Engineer: The target is a phosphoesterase from an Anaerolineae bacterium: MAEEVAMLFGVVSDTHGYFQPGLRKLFKGVDHILHAGDIDSQSVMAALEEIAPVTAVHGNVDRGLLAARYPAWLDMEVEGHRLLLVHRGGRVLQAEPTLAAILRRICPDIVVYGHTHRAQAGWEGSIYSFNPGLGGRPRLGIRPSAGLLVVEPGRVEGTIHML

The starting binder is a nanobody: QVQLVESGGGLVQAGGSLRLSCAASGRTDRIKAMGWFRQAPGKERDIVAAIYIYIPATYYADSVKGRFTISRDNAKNTVYLQMNSLKPEDTAVYYCNALLLATPNSRDYDSWGQGTQVTVSS

Modelled complex:
């Protein structure tokens, strides 16, 4: 039997220029890091890339070089799954017209998003929806968080971790 | 450092095709993505397409999706942009770009080629 191949992602979003030190321990050993936008600082990117290579999209607060370097959304094939990385995601069953158009075009199995600062992990119909939450400084009523996402043939599992 | 050398630009009639090439040399181990940007006169430099090294991902701007294809030859550290069904609004200087892994002590966030002119006539 061929060994099952799995990809382990560290998932973070909405860091807003602050690198949470707990990410070093949480993301130790991940294969890759996904950043779902609102990065706000190259220093956050540099700190994350000390851990693993980062793929990112830009968010609402990303300006200048960050907006120029990173796309608004990105799709990829990972272990037989189509993953959509987008900042302004949200509930895929109630998608706004712009997101709905992307979903129809890409037909993803997994949507990784940010923006709302609210961590979420779970299935919405046939799509696994994953928001790692607020990855930066604490906000009123919102504790910072990040995620780990395991992707393997026929299986997707995400976990949310408070920082 | 990373050096990028583009080729393949030129003059073509609308509906035609061109293929751009970009060869990377130097510290190519620092590259996490390669792609193409374009700049029309009086406009900002806009992303056209990108291909990622560490994850099997590609990106296309909406204006070129379905017409342009980005690809990579791993053995040669070279990316290609196949441009089909060209339109006059595709006229621009096309720049190869390599997005680099960030480090705390580096100001080199990316590297750029010299640019190659693509002109699409009616």
């Amino acid at each position: 039997m061929a060994e099952e191949v799995a990809m382990l992602f560290g998932v973070v979003s909405d860091t807003h220029g602050y690198f949470q030190p707990g990410l070093r321990k949480l993301f130790k050993g991940v294969d890759h890091i996904l950043h779902a936008g609102d990065i706000d600082s190259q220093s956050v990117m540099a700190a994350l890339e000390e851990i693993a290579p980062v793929t990112a999209v830009h968010g609402n607060v990303d300006r200048g070089l960050l907006a120029a370097r990173y796309p608004a959304w990105l799709d990829m094939e990972v272990e037989g799954h189509r993953l959509l990385l987008v900042h302004r995601g949200g509930r895929v069953l109630q998608a706004e017209p712009t997101l709905a158009a992307i979903l129809r075009r890409i037909c993803p199995d997994i949507v990784v998003y940010g923006h709302t600062h609210r961590a979420q992990a779970g299935w919405e119909g046939s799509i696994y929806s994953f928001n790692p939450g607020l990855g930066g400084r604490p906000r009123l009523g919102i504790r910072p968080s990040a995620g780990l996402l395991v992707v393997e043939p026929g299986r997707v599992e995400g976990t949310i971790h408070m920082l | 450092q990373v050096q990028l050398v583009e080729s393949g630009g030129g003059l073509v009639q609308a509906g035609g095709s061109l293929r751009l090439s970009c060869a990377a040399s130097g510290r190519t181990d620092r590259i996490k993505a390669m792609g193409w940007f374009r700049q029309a006169p009086g406009k900002e430099r806009d992303i056209v397409a990108a291909i990622y090294i560490y994850i099997p991902a590609t990106y296309y701007a909406d204006s070129v999706k379905g017409r342009f294809t980005i690809s990579r030859d791993n053995a040669k550290n070279t990316v290609y942009l196949q441009m089909n069904s060209l339109k006059p609004e595709d006229t621009a200087v096309y720049y190869c770009n390599a997005l680099l892994l960030a480090t705390p002590n580096s100001r080199d966030y990316d590297s750029w080629g010299q640019g190659t002119q693509v002109t699409v006539s009616s």

How does it sit?

Analyst: All structures and binding outcomes here are computed predictions, not measurements. Numbering is sequential along each chain, with no antibody scheme.

In CDR2, Ile55 rests against the target's Phe9, His32 and Met76, while Tyr52 and Ala57 cover its Leu74. Binder Tyr54 and Tyr59 meet target Pro53 and Pro71. Lys32 in CDR1 forms a salt bridge with target Glu49. In CDR3, Leu99 lies against target Arg69 and Tyr70, and Asp110 pairs with that arginine.

Engineer: What does arginine in place of Pro56 do?

Analyst: Predicted binding is unchanged, so the starting design stays. This CDR2 proline only grazes target Met76 and Glu77. Arginine adds a backbone-to-backbone hydrogen bond with Glu77, but no salt bridge and no evident benefit.

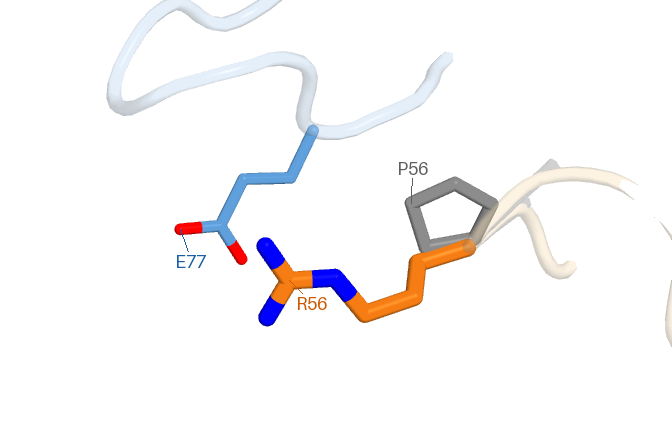
Arginine (orange) in place of Pro56 (gray), beside target Glu77 (blue). Throughout, dashed lines are the polar contacts of just the one model drawn; only those that persist from model to model count as bonds in the text.

Engineer: What about arginine in place of Tyr52, aspartate in place of Tyr54 and phenylalanine in place of Tyr59?

Analyst: The variant ranks far lower, with no reliable binding position. These CDR2 tyrosines cover target Leu74, Pro53 and Pro71. Two new charges probably suit that nonpolar surface poorly, though no mutation is isolated.

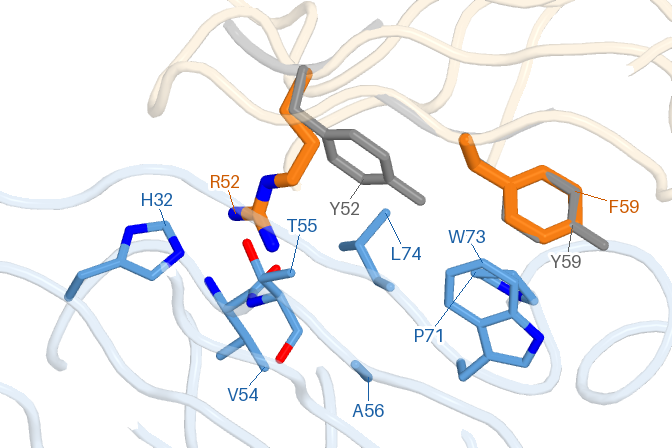
Arginine in place of Tyr52 and phenylalanine in place of Tyr59, overlaid on the earlier pose near target Pro71 and Leu74.

Engineer: And glutamate in place of Asp110?

Analyst: The modelled interaction gets weaker. Aspartate forms a salt bridge with target Arg69, whereas glutamate merely brushes Arg69 and Leu65. The charge is the same, so the extra length seems to misplace the carboxylate.

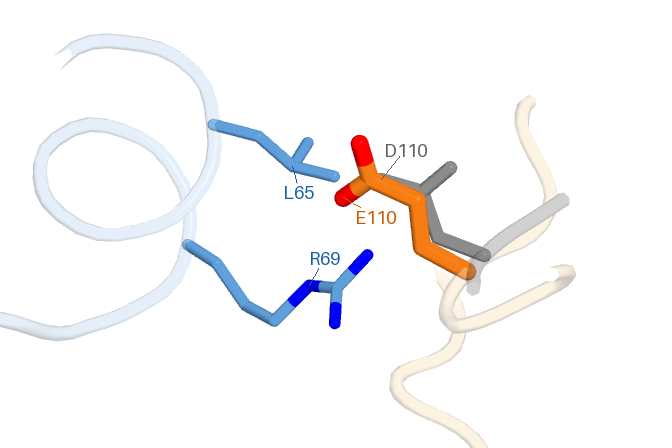
Glutamate in place of Asp110, with target Leu65 and Arg69.

Engineer: How does valine in place of Ile55 fare?

Analyst: Predicted binding is improved, making this the best design so far. Valine keeps the contacts with target His32 and Met76 and trades Phe9 for Thr55. A smaller branched hydrophobic group may settle more easily against these strands.

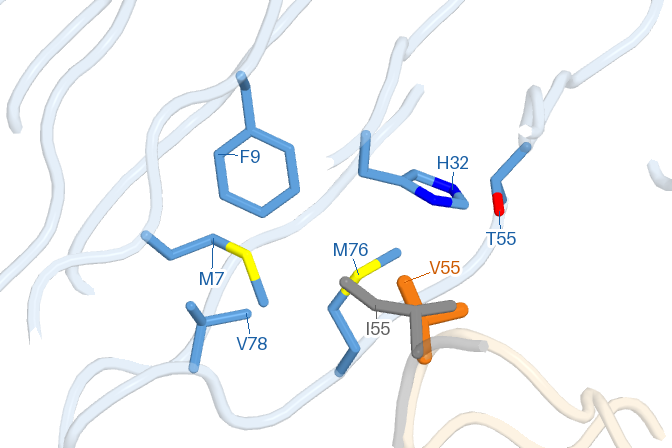
Valine in place of Ile55, among target Phe9, His32, Thr55 and Met76.

Engineer: On that design, what about asparagine in place of Tyr54, aspartate in place of Leu99 and arginine in place of Leu101?

Analyst: That is far inferior by the score, and its placement is uncertain. Tyr54 lies against target His32 and Pro53, Leu99 against Arg69 and Tyr70, and CDR3's Leu101 against Glu49 and Pro53. The new charges look complementary to Arg69 and Glu49, but may not make up for lost hydrophobic packing.

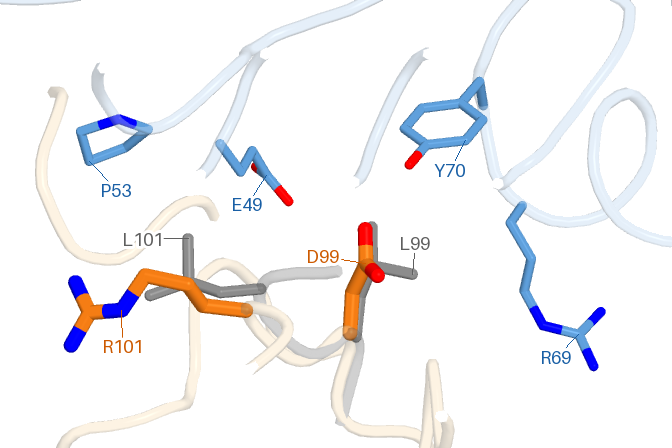
Aspartate in place of Leu99 and arginine in place of Leu101, overlaid on the earlier pose near target Glu49 and Arg69.

Engineer: Serine in place of Thr103?

Analyst: It ranks about the same and is not kept. Either residue at this CDR3 position only skims target Ala46, so threonine's methyl group appears to matter little.

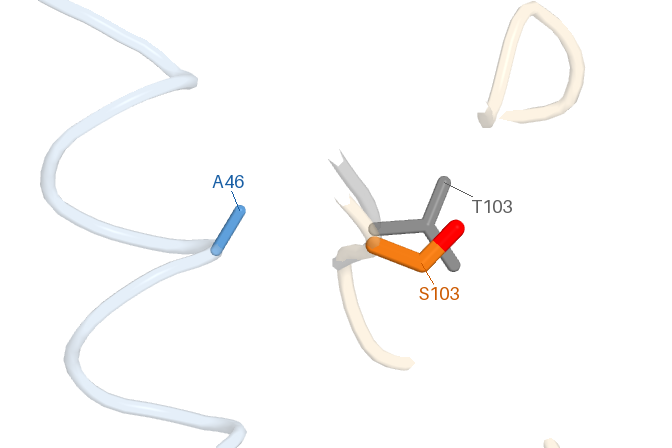
Serine in place of Thr103, beside target Ala46.

Engineer: Suppose arginine in place of Pro56 and serine in place of Thr103 come with glutamate in place of Arg107.

Analyst: This variant ranks higher, and all three carry forward. Arg56 makes its backbone hydrogen bond with target Glu77 and now also rests against it. Ser103 still skims target Ala46, and CDR3 position 107 has no stable contact before or after. The first two mutations are each neutral in earlier variants, and the contacts do not settle where the gain comes from.

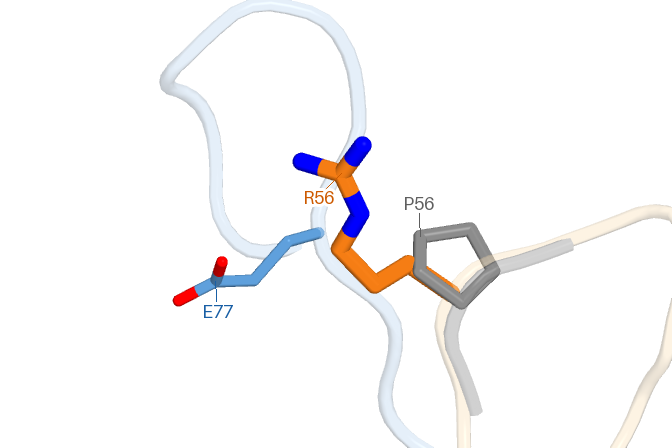
Arginine in place of Pro56, with target Glu77.

Engineer: What of arginine in place of Tyr52, tryptophan in place of Tyr54 and arginine in place of Leu99?

Analyst: Predicted binding is sharply reduced, and no dependable pose emerges. One arginine replaces the ring covering target Leu74, another would bring positive charge beside target Arg69, and tryptophan adds bulk near Pro53. Any of these could contribute.

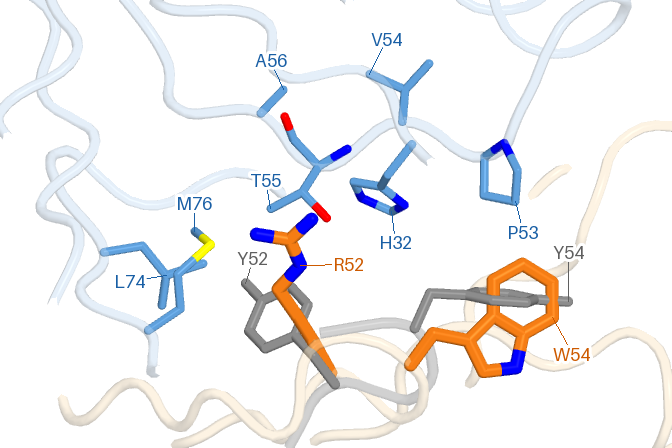
Tryptophan in place of Tyr54 and arginine in place of Tyr52, overlaid on the earlier pose near target Pro53 and Leu74.

Engineer: And methionine in place of Val55, tyrosine in place of Leu99 and histidine in place of Pro104?

Analyst: It ranks far lower, without a trustworthy pose. Val55 fits against target His32, Thr55 and Met76, and Leu99 against Arg69 and Tyr70, while Pro104 in CDR3 hardly reaches Ala46 and Glu50. All three replacements are larger, so crowding is plausible.

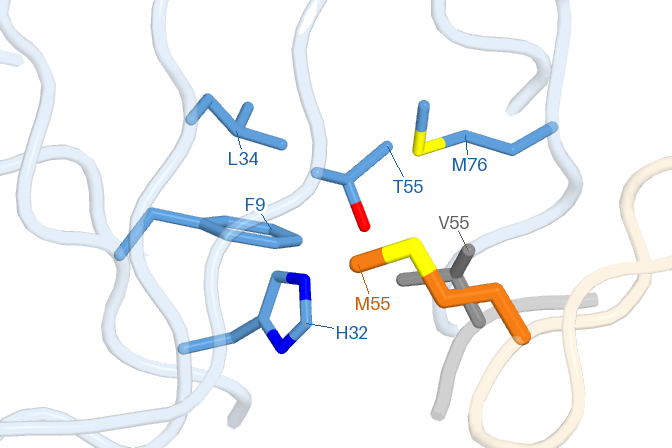
Methionine in place of Val55, overlaid on the earlier pose near target His32, Thr55 and Met76.

Engineer: How about aspartate in place of Tyr54, tryptophan in place of Ala57 and asparagine in place of Tyr109?

Analyst: The modelled interaction gets much weaker, with no clear docking position. The variant removes one ring from target His32 and Pro53 and another, in CDR3, from Gln42 and Leu65. Tryptophan may also be too big where alanine meets target Leu74 and Met76.

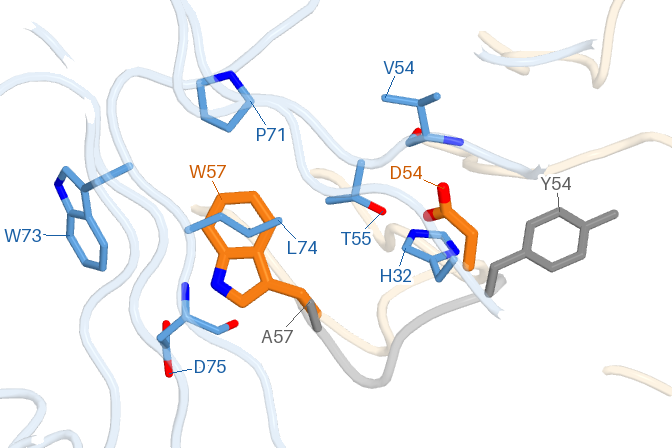
Tryptophan in place of Ala57 and aspartate in place of Tyr54, overlaid on the earlier pose near target His32 and Leu74.

Engineer: Tyrosine in place of Lys32, leucine in place of Tyr52 and tyrosine in place of Ala57?

Analyst: By the score it is far inferior, and its pose is unresolved. Without the lysine there is no salt bridge to target Glu49, and its hydrogen bond to the target's Val54 backbone is at risk. The other mutations reshape two residues covering target Leu74, so either patch could be responsible.

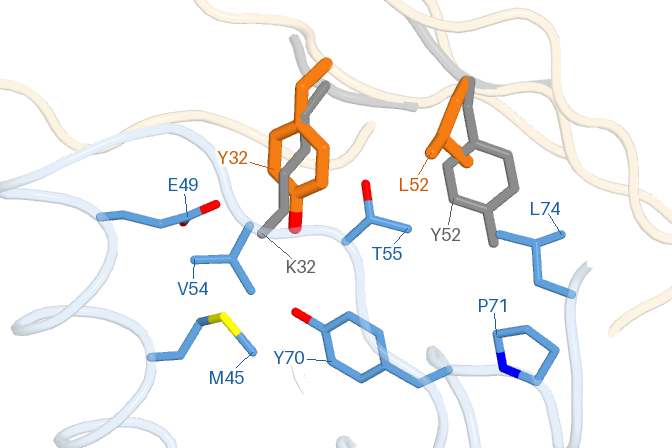
Tyrosine in place of Lys32 and leucine in place of Tyr52, overlaid on the earlier pose near target Glu49, Val54 and Leu74.

Engineer: What does isoleucine in place of Leu99 do alone?

Analyst: Predicted binding is greatly reduced, and the binder cannot be placed with confidence. Isoleucine matches leucine in size and is also hydrophobic, but branches nearer the backbone. This suggests that shape matters, either for fitting target Arg69 and Tyr70 or for holding the loop's conformation.

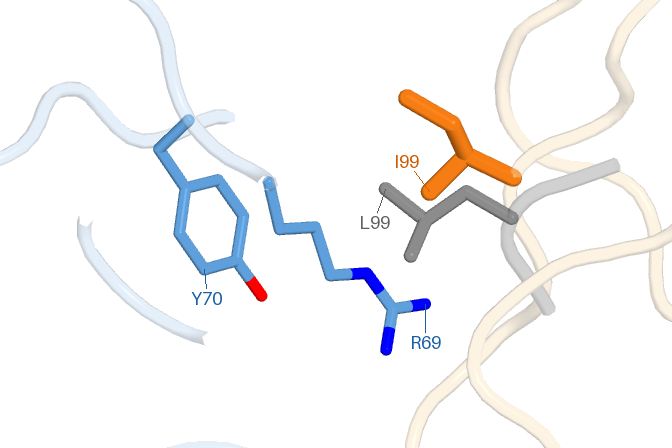
Isoleucine in place of Leu99, with target Arg69 and Tyr70.

Engineer: And tryptophan in place of Tyr54 alone?

Analyst: That variant ranks much lower. Tryptophan still meets target Pro53 but loses target His32. Elsewhere, binder Lys32 loses its hydrogen bond to target Val54, Arg56 its packing against Glu77, and Leu99 its contact with Tyr70. The larger ring seems to shift the wider interface.

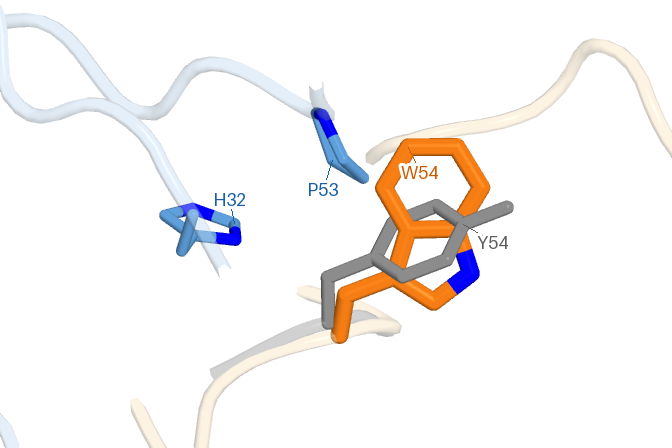
Tryptophan in place of Tyr54, with target His32 and Pro53.

Engineer: What about isoleucine in place of Leu99, arginine in place of Leu101 and methionine in place of Ser103?

Analyst: The modelled interaction is far weaker, with no reliable pose. The isoleucine does that by itself, so it may suffice here. Little can be concluded about replacing Leu101, which lies on target Glu49 and Pro53, or Ser103, which grazes Ala46.

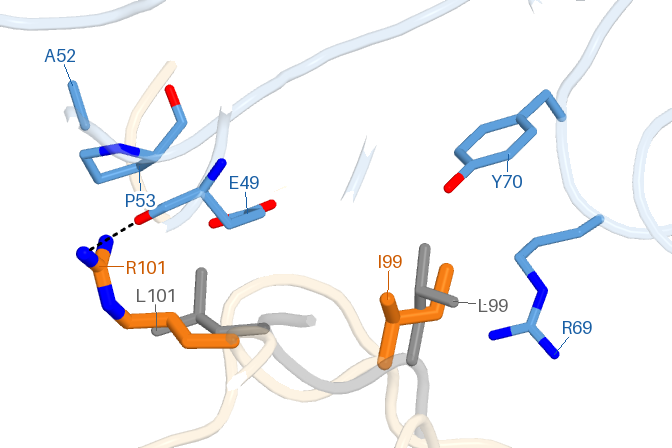
Arginine in place of Leu101 and isoleucine in place of Leu99, with target Glu49, Pro53, Arg69 and Tyr70.

Engineer: How do histidine in place of Lys32, phenylalanine in place of Tyr54 and tyrosine in place of Leu101 fare?

Analyst: The variant is superior by the score and becomes the best design so far. Binder His32 exchanges the salt bridge for a hydrogen bond to target Glu49, and nestles against Glu49, Pro53 and Val54, without lysine's bond to the Val54 backbone. Phe54 keeps target Pro53 but loses target His32, and Tyr101 covers Ala52 and Pro53, leaving Glu49.

Framework Ile47 gains packing and a backbone hydrogen bond with target Ala68, and Tyr52 reaches target Thr55. Meanwhile Leu99 loses target Tyr70, and Ala102 loses Met45 and Ala46. Three rings around Pro53 may help, since aromatic faces pack well against proline, but no single mutation can take the credit.

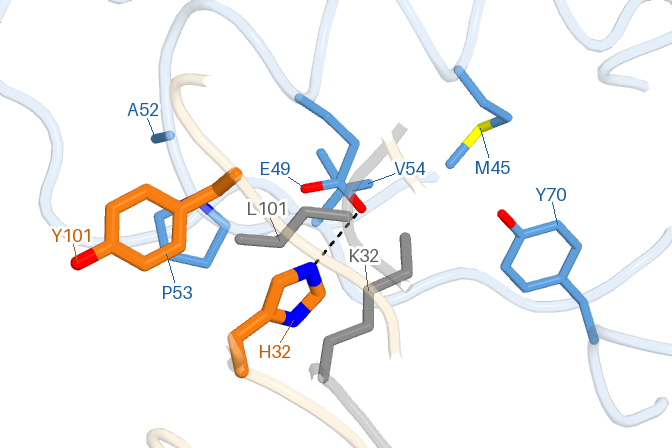
Histidine in place of Lys32 and tyrosine in place of Leu101, with target Glu49, Ala52, Pro53 and Val54.

Engineer: From there, valine in place of Ala57, leucine in place of Tyr101 and lysine in place of Ala102?

Analyst: Predicted binding is strongly reduced, and the pose becomes uncertain. Valine may crowd target Leu74 and Met76, and lysine could disturb the spot where CDR3's Ala102 bonds to the backbone of target Glu49. Leucine removes a ring from target Pro53, although earlier designs tolerate it.

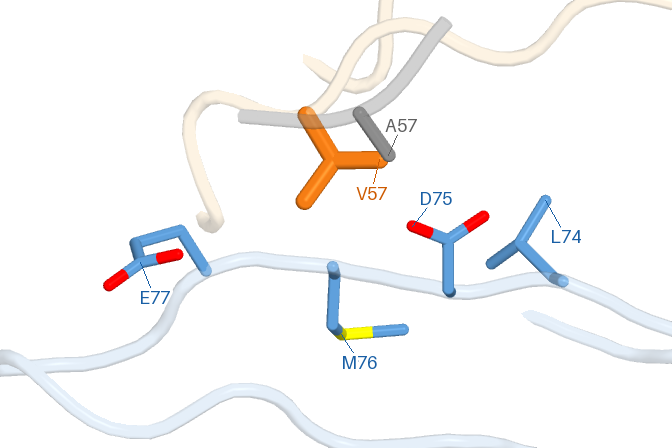
Valine in place of Ala57, with target Leu74 and Met76.

Engineer: Which design is best overall?

Analyst: The one carrying His32, Phe54, Val55, Arg56, Tyr101, Ser103 and Glu107. It ranks far higher than the start, with a confidently predicted interface. Its sequence is: QVQLVESGGGLVQAGGSLRLSCAASGRTDRIHAMGWFRQAPGKERDIVAAIYIFVRATYYADSVKGRFTISRDNAKNTVYLQMNSLKPEDTAVYYCNALLYASPNSEDYDSWGQGTQVTVSS

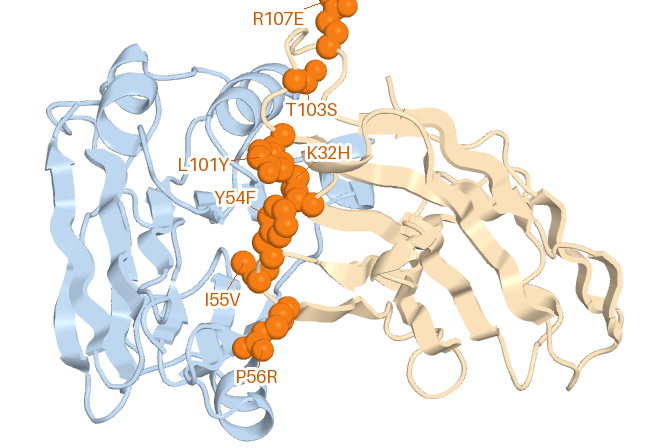
The final complex, with the target pale blue, the binder pale orange and side chains that differ from the start as orange spheres.

Engineer: What does this target want from a binder?

Analyst: The predictions favor compact hydrophobic residues on the target's strands: binder Val55 against Phe9, His32 and Met76, and Ala57 against Leu74 and Met76, with Tyr52 alongside. Around target Pro53 they favor modest rings, with binder His32, Phe54 and Tyr101 supported as a set. Target Glu49 takes hydrogen bonds from that histidine and the Ala102 backbone. At target Arg69, they favor leucine at binder position 99 for packing and aspartate at 110 for the salt bridge.

They disfavor isoleucine at 99, tryptophan at 54 and glutamate at 110, each on its own, so even conservative mutations need care. Combinations that put charge at binder positions 52, 54 or 99, or bulk at 57, also rank poorly, though the blame there cannot be assigned to one residue.